Changing a nanobody against HypA, step by step

The target was the hydrogenase maturation factor HypA from Campylobacterales, possibly a single domain of it.

Target sequence: MHELAIVQDLFKLCETNAMKNNATNITRVEIQVGRLSGVEPHYLESAFDAFKQGTICNDAKLIINTQDIVVKCDECGFEGVLMENNFLCPTCGSNNLQVTAGEDLFLMRLEME

Starting nanobody sequence: DVQLVESGGGLVQAGGSLRLSCAASGFTFSDHYMYWGRQAPGKGREWVSFINRSGSSAAYASSVKGRFTISRDNAKNTLYLQMNNLKPEDTALYYCAKFSRYGGIYIPDSWGQGTQVTVSS

Co-folded model of the target and the binder:
Amino acid sequence: MHELAIVQDLFKLCETNAMKNNATNITRVEIQVGRLSGVEPHYLESAFDAFKQGTICNDAKLIINTQDIVVKCDECGFEGVLMENNFLCPTCGSNNLQVTAGEDLFLMRLEME
Amino acid sequence: DVQLVESGGGLVQAGGSLRLSCAASGFTFSDHYMYWGRQAPGKGREWVSFINRSGSSAAYASSVKGRFTISRDNAKNTLYLQMNNLKPEDTALYYCAKFSRYGGIYIPDSWGQGTQVTVSS
């Protein structure tokens, strides 16, 4: 469901960019997906492949890379990748953390011809 | 109006270094992920690096990882790219962009004109 809405946005972006560049085909779509984005890469890929037929992305390859969770601890100043989902500072054990990366989805590259 | 102005490009021998700058205006710079991309002659655009709002986390394309460093100074509204150990394959027009939201996706949507980097062998 959430992944299907993302795929629909991707197809619109692909179509708009192909028109701007006088391209007839998208060959590659490269994205970054944050671990806290709520988007499952496997489901996103399946939705993309299921719905790309008959679109400008018909023959496109979807490349998905993941972005780690990065936090800043407001107590001790730790800033880095959070490896565990317990949401505790690995240095001081505080739960007073701000997420500074890993919440979003980014379109990084389109290849077209 | 959003403006992004790149500078610092030039001609450099292989193995050399350059530092690119991107001066930003017309938007709240610190609210945006920022992006460096490049386009080599006869090739499509490729991403090089992007950096979070605070500058605390960055990612790099595999072709530049370990050689290039993205950074930002939010007080000066400026994005940087330090390029070390340059190779002829790095020859390209380098441009910066800001990410903006389109539905559920962030995209680079405002572009500078770019600065040329030419690496001679």

All structures and binding effects were predicted by computer, not measured.

The first step was Tyr102Ile in the binder's CDR3 (numbering is sequential along each chain, with no antibody scheme). From what the model said, it likely diminished binding relative to the starting design, which stayed the reference, meaning the best design so far. Tyrosine had rested against Asp9 and Leu13 on the target's helix, whereas isoleucine reached only Leu13. Binder Ile105 also lost target Ile6. The shorter side chain probably covered the helix less well.

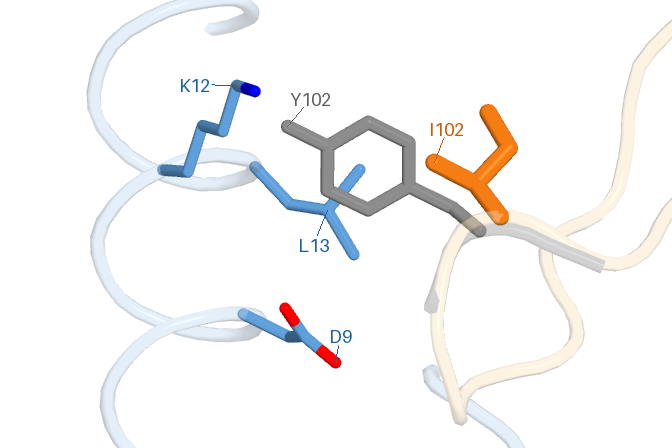
Tyr102Ile near target Asp9, Lys12 and Leu13, with the old side chain gray, the new one orange and target residues blue. Throughout, dashed lines are the polar contacts of just the one model drawn; the text follows the consensus of the predictions, so the two can differ.

With Asn52Ser + Tyr106Glu, predicted binding appeared diminished. In CDR2, serine lost asparagine's hydrogen bond to the backbone of target Thr100. In CDR3, Glu106 kept the backbone hydrogen bonds to the target strand at Leu105 and Leu107, but brought a negative charge close to target Asp104. Repulsion may have contributed, although the two changes were not separated.

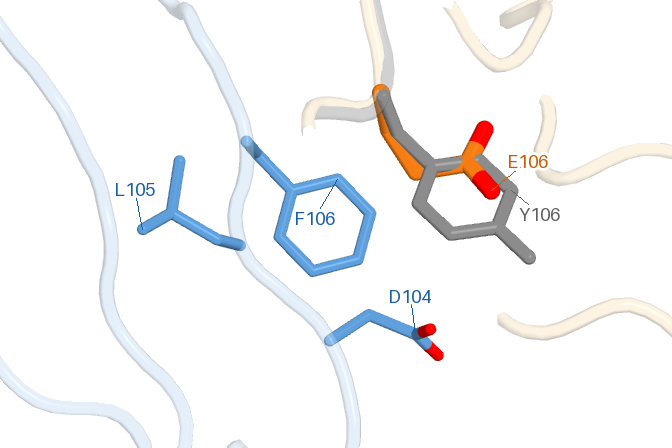
Tyr106Glu beside target Asp104, Leu105 and Phe106.

For the Ser54Ala variant, computed affinity declined. Either side chain at this CDR2 position only grazed target Glu79, so the local contacts explained little. Farther away, binder Tyr102 gained contact with target Lys12, while binder Tyr35 lost its hydrogen bond to the backbone of target Met108.

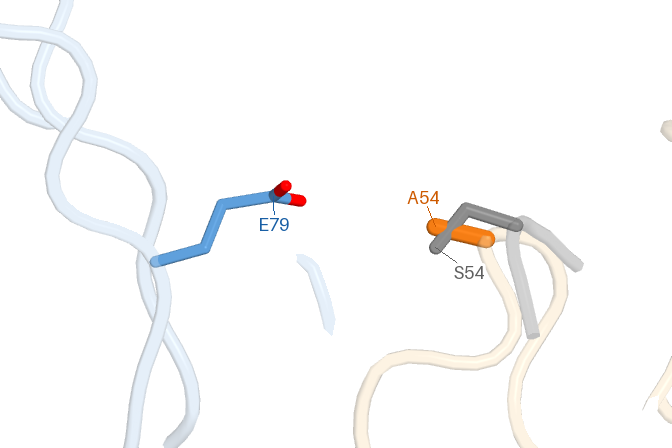
Ser54Ala near target Glu79.

Next came Ser54Ile + Phe99His, and binding dropped sharply, per the model. Ile54 gained contact with target Thr100, but nearby binder Ser56 lost its hydrogen bond to target Glu79. In CDR3, Phe99 had touched target Phe106 and Met108, and histidine kept only Phe106. A smaller, more polar ring may have suited that hydrophobic patch poorly, though either change could have been responsible.

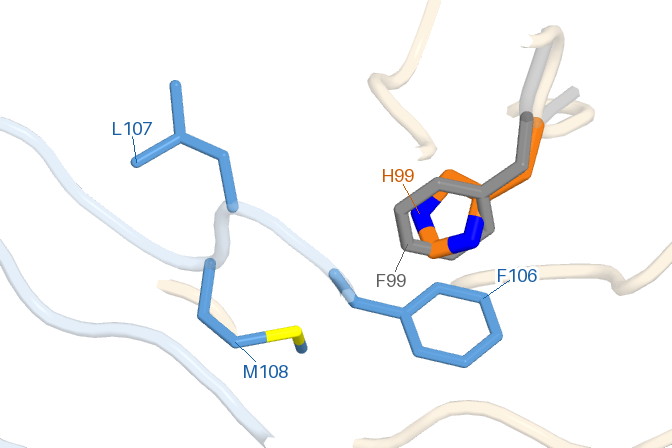
Phe99His with target Phe106, Leu107 and Met108.

According to the model, Tyr106Ile likely diminished binding. Isoleucine preserved the backbone pairing and the contacts with target Asp104 and Phe106, and binder Arg101 gained a salt bridge to that aspartate. However, packing was lost between binder Ile105 and target Phe106, and between binder Ser56 and target Glu79. Branching close to the backbone may have disturbed the loop's fit.

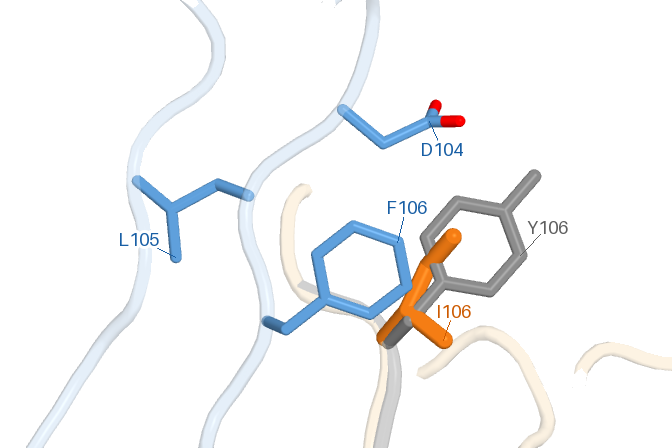
Tyr106Ile beside target Asp104, Leu105 and Phe106.

In the presence of Pro108His, modelled binding appeared greatly diminished. This CDR3 proline had only skimmed target Leu107, and histidine made similarly faint contact with target Leu107 and Met108. Binder Tyr35 again lost its hydrogen bond. Because proline restricts the backbone, its value may have lain in shaping the loop.

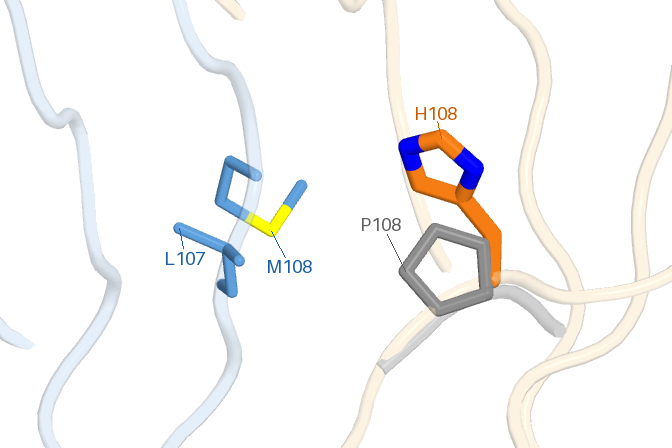
Pro108His near target Leu107 and Met108.

For Tyr35Lys + Arg53Gly, predicted affinity declined. In CDR1, lysine kept the hydrogen bond to the backbone of target Met108 but lacked the ring's packing against that residue. In CDR2, glycine gave up arginine's light contact with target Asp104. Either loss could have mattered, and keeping the hydrogen bond was not enough.

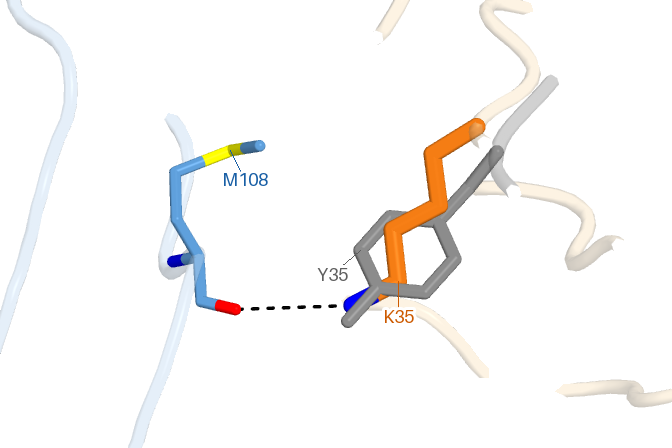
Tyr35Lys beside target Met108.

The next step tried Phe50His + Tyr106Leu; binding rose, per the model, and this design became the reference. In CDR2, Phe50 had lain against target Gln32, Phe106 and Met108. Histidine kept the Met108 contact and hydrogen-bonded to Gln32, plausibly a better match for that polar amide. Leu106 retained tyrosine's backbone pairing and its contacts with target Asp104 and Phe106.

Elsewhere, binder Tyr33 gained a hydrogen bond to target Gln67, and binder Arg101 a salt bridge to target Asp104. In exchange, binder Trp47 lost its hydrogen bond to target Glu30, and binder Tyr35 and Phe99 lost their packing against target Met108. Neither change could be credited alone.

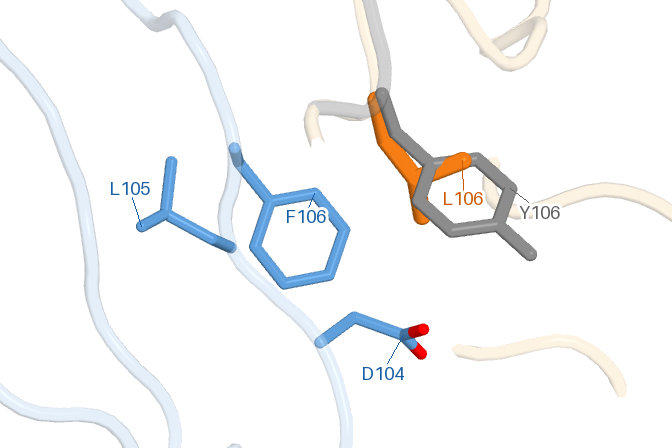
Tyr106Leu beside target Asp104, Leu105 and Phe106.

From what the model said, Ser56Gly + Leu106Tyr likely diminished binding against the new reference. Glycine removed the CDR2 hydroxyl that had bonded to target Glu79. The restored tyrosine touched the same residues as leucine, yet the binder's recently gained Tyr33 hydrogen bond and Arg101 salt bridge disappeared. With glycine introduced alongside it, this was not a clean comparison of tyrosine and leucine.

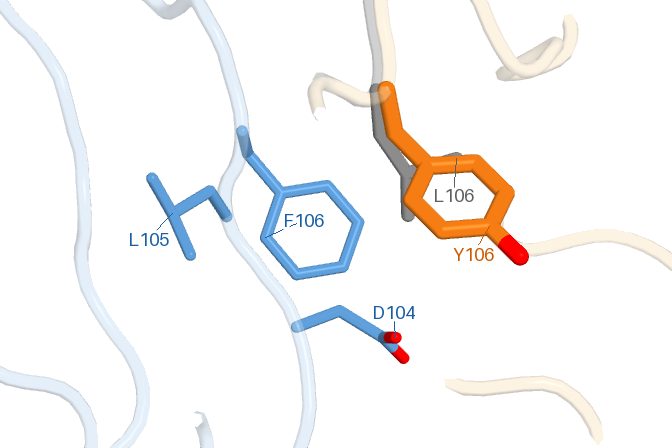
Leu106Tyr beside target Asp104, Leu105 and Phe106.

With Asn52Ser + Ile105Val, predicted binding appeared essentially unaffected, and the reference stood. Serine again lost the bond to target Thr100. In CDR3, Ile105 had spanned the target's helix and strand. Valine still touched target Leu10, Leu13, Leu105 and Leu107, but no longer Ile6, Asp9 or Phe106. Holding on to this leucine cluster may have been sufficient.

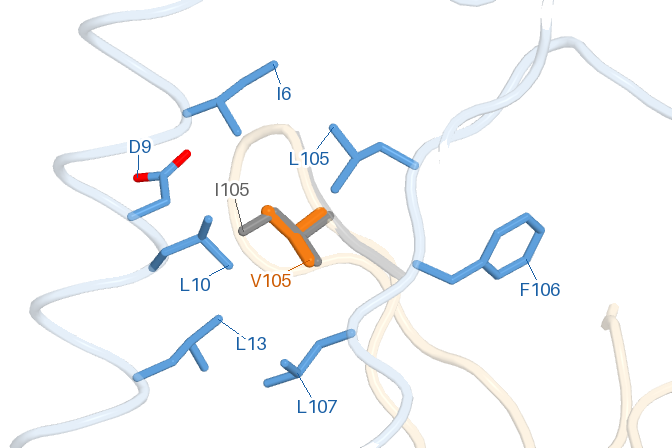
Ile105Val among target Ile6, Asp9, Leu10, Leu13, Leu105, Phe106 and Leu107.

For the Tyr102His + Leu106Thr variant, computed affinity declined. The reference's Tyr102 lay along target Asp9, Lys12 and Leu13, while histidine merely brushed Leu13. Thr106 kept the backbone pairing and contact with target Phe106, but lost target Asp104. Both replacements covered less of the target, a possible shared cause.

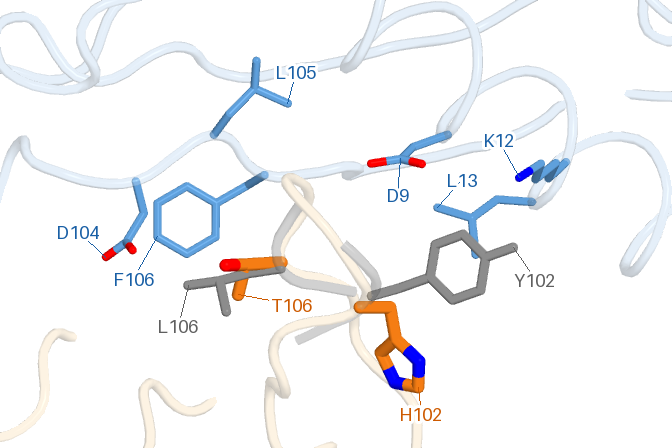
Tyr102His + Leu106Thr with target Asp9, Lys12, Leu13, Asp104, Leu105 and Phe106.

Tyr102Thr + Ile105Leu followed, and modelled binding dropped steeply. Threonine reached only target Leu13. Binder Leu105 touched target Ile6, Leu10 and Leu105 but lost Asp9, Leu13, Phe106 and Leu107. Leucine and isoleucine are the same size, so shape probably explained those missing contacts, although the shortened residue 102 could have caused much of the drop.

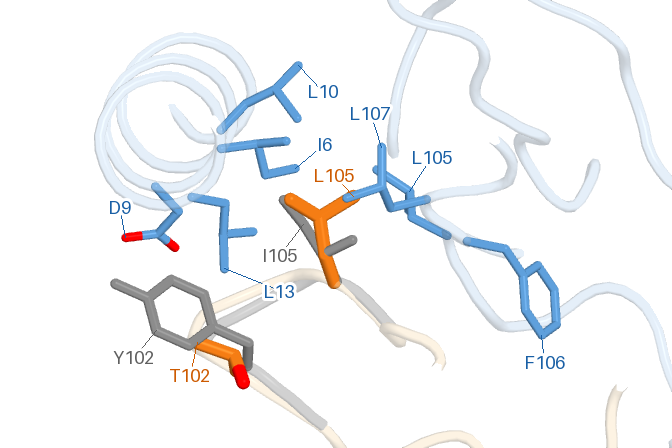
Tyr102Thr + Ile105Leu among target Ile6, Asp9, Leu10, Leu13, Leu105, Phe106 and Leu107.

The model indicated that Asn52Glu + Arg53Lys likely diminished binding. Glutamate traded the hydrogen bond to target Thr100 for contact with target Ala101. In this reference, binder Arg53 formed a salt bridge with target Asp104, whereas lysine found no lasting partner. Keeping the positive charge did not keep the interaction, perhaps because lysine has less reach.

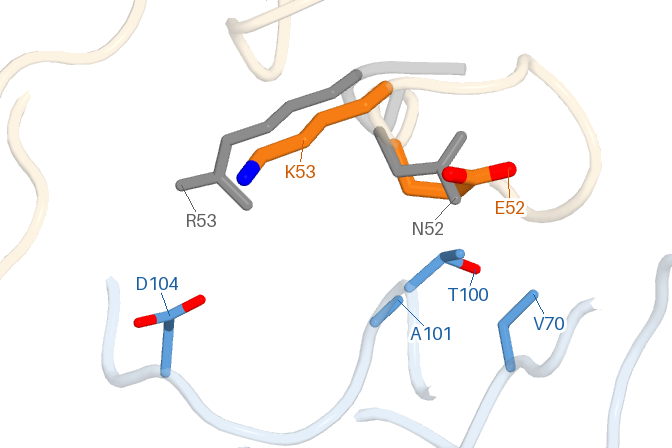
Asn52Glu + Arg53Lys near target Val70, Thr100, Ala101 and Asp104.

In the presence of Leu106Trp, predicted binding appeared greatly diminished. Tryptophan kept leucine's contacts and even added a hydrogen bond to target Asp104. However, binder Tyr33 switched its hydrogen bond from target Gln67 to Asp104, and binder Tyr35 and Ser54 lost theirs to target Met108 and Glu79, respectively. The bulky ring probably unsettled the wider interface, outweighing its local gain.

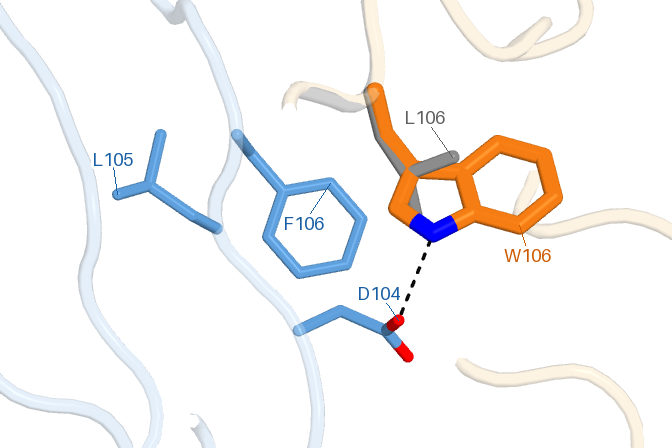
Leu106Trp beside target Asp104, Leu105 and Phe106.

For Tyr35Met + Ser56Tyr, computed affinity declined sharply. Methionine, lacking a hydroxyl, lost the bond to the backbone of target Met108 and made no persistent contact. Tyr56 still lay against target Glu79, but without serine's hydrogen bond. Each change removed a polar anchor, and their shares of the outcome remained unknown.

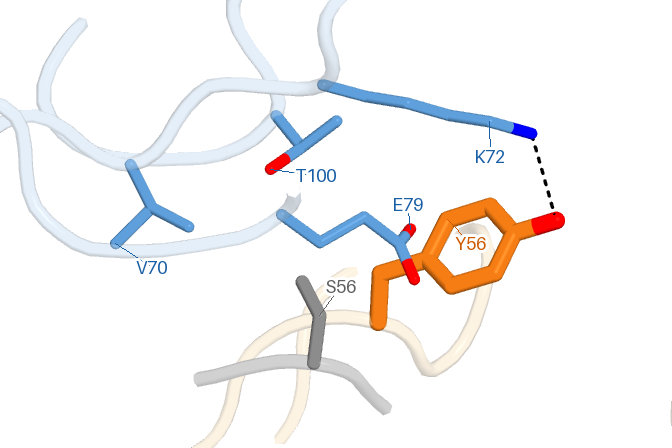
Ser56Tyr near target Val70, Lys72, Glu79 and Thr100.

Phe99Tyr was tried next; binding rose, per the model, and the change joined His50 and Leu106 in the reference. Both rings rested against target Phe106, and the added hydroxyl showed no hydrogen bond to the target. Binder Tyr35 regained packing against target Met108, and binder His50 gained target Phe106 as binder Ile105 lost it. The benefit may therefore have come indirectly, through better seating of the surrounding rings.

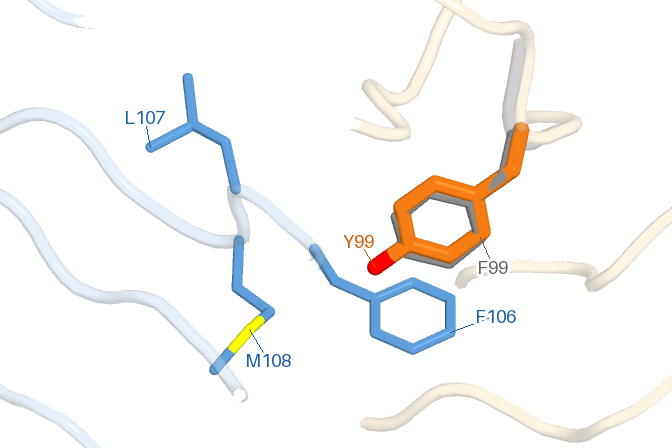
Phe99Tyr with target Phe106, Leu107 and Met108.

From what the model said, Tyr33Trp likely had little effect on binding, and it was not kept. In CDR1, tryptophan retained contact with target Phe106 and replaced the hydrogen bond to target Gln67 with packing against Gln67 and Ala101. The broader contact may have offset the lost bond.

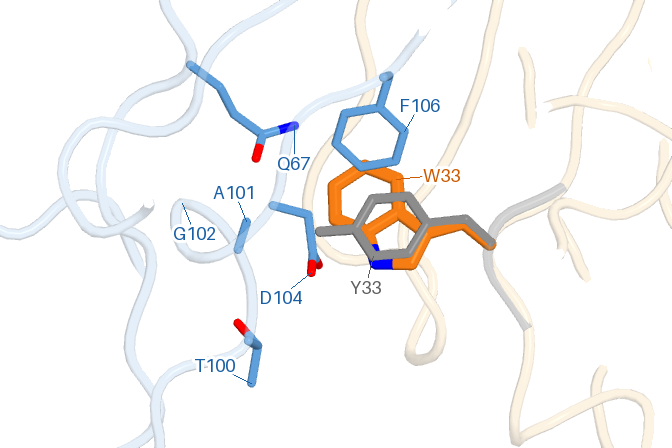
Tyr33Trp among target Gln67, Thr100, Ala101, Gly102, Asp104 and Phe106.

The best design overall carried Phe50His + Phe99Tyr + Tyr106Leu and was predicted to bind far better than the start.

Final sequence: DVQLVESGGGLVQAGGSLRLSCAASGFTFSDHYMYWGRQAPGKGREWVSHINRSGSSAAYASSVKGRFTISRDNAKNTLYLQMNNLKPEDTALYYCAKYSRYGGILIPDSWGQGTQVTVSS

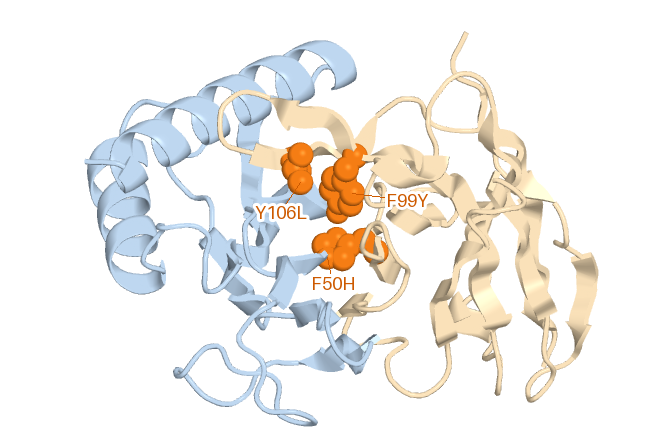
The final complex, with the target pale blue, the binder pale orange and the changed side chains as orange spheres.

Taken together, the predictions favored a CDR3 that covered the target's helix and paired with its strand at Leu105 and Leu107. On the binder, that meant tyrosine at 102, isoleucine at 105 (valine seemed tolerated) and the hydrophobic Ile107, which was never varied. Leucine served at binder position 106, at least alongside His50, and Pro108 seemed to support the loop. Around target Phe106 and Met108, they favored binder rings with polar groups: tyrosine or tryptophan at 33, tyrosine at 35 and 99, and histidine at 50 facing target Gln32. Polar links completed the interface, from binder Ser56 to target Glu79 and from binder Arg101 to target Asp104.

The predictions disfavored tryptophan or isoleucine at binder position 106, histidine at 108, alanine at 54 and smaller side chains at 102. Less certainly, because the evidence came from paired changes, they argued against leucine at binder position 105, acidic residues near target Asp104, and replacing binder Tyr35, Arg53 or Ser56. Every variant that lost the hydrogen bond from binder Tyr35 to target Met108 was predicted to bind worse, even when the change itself lay in another loop.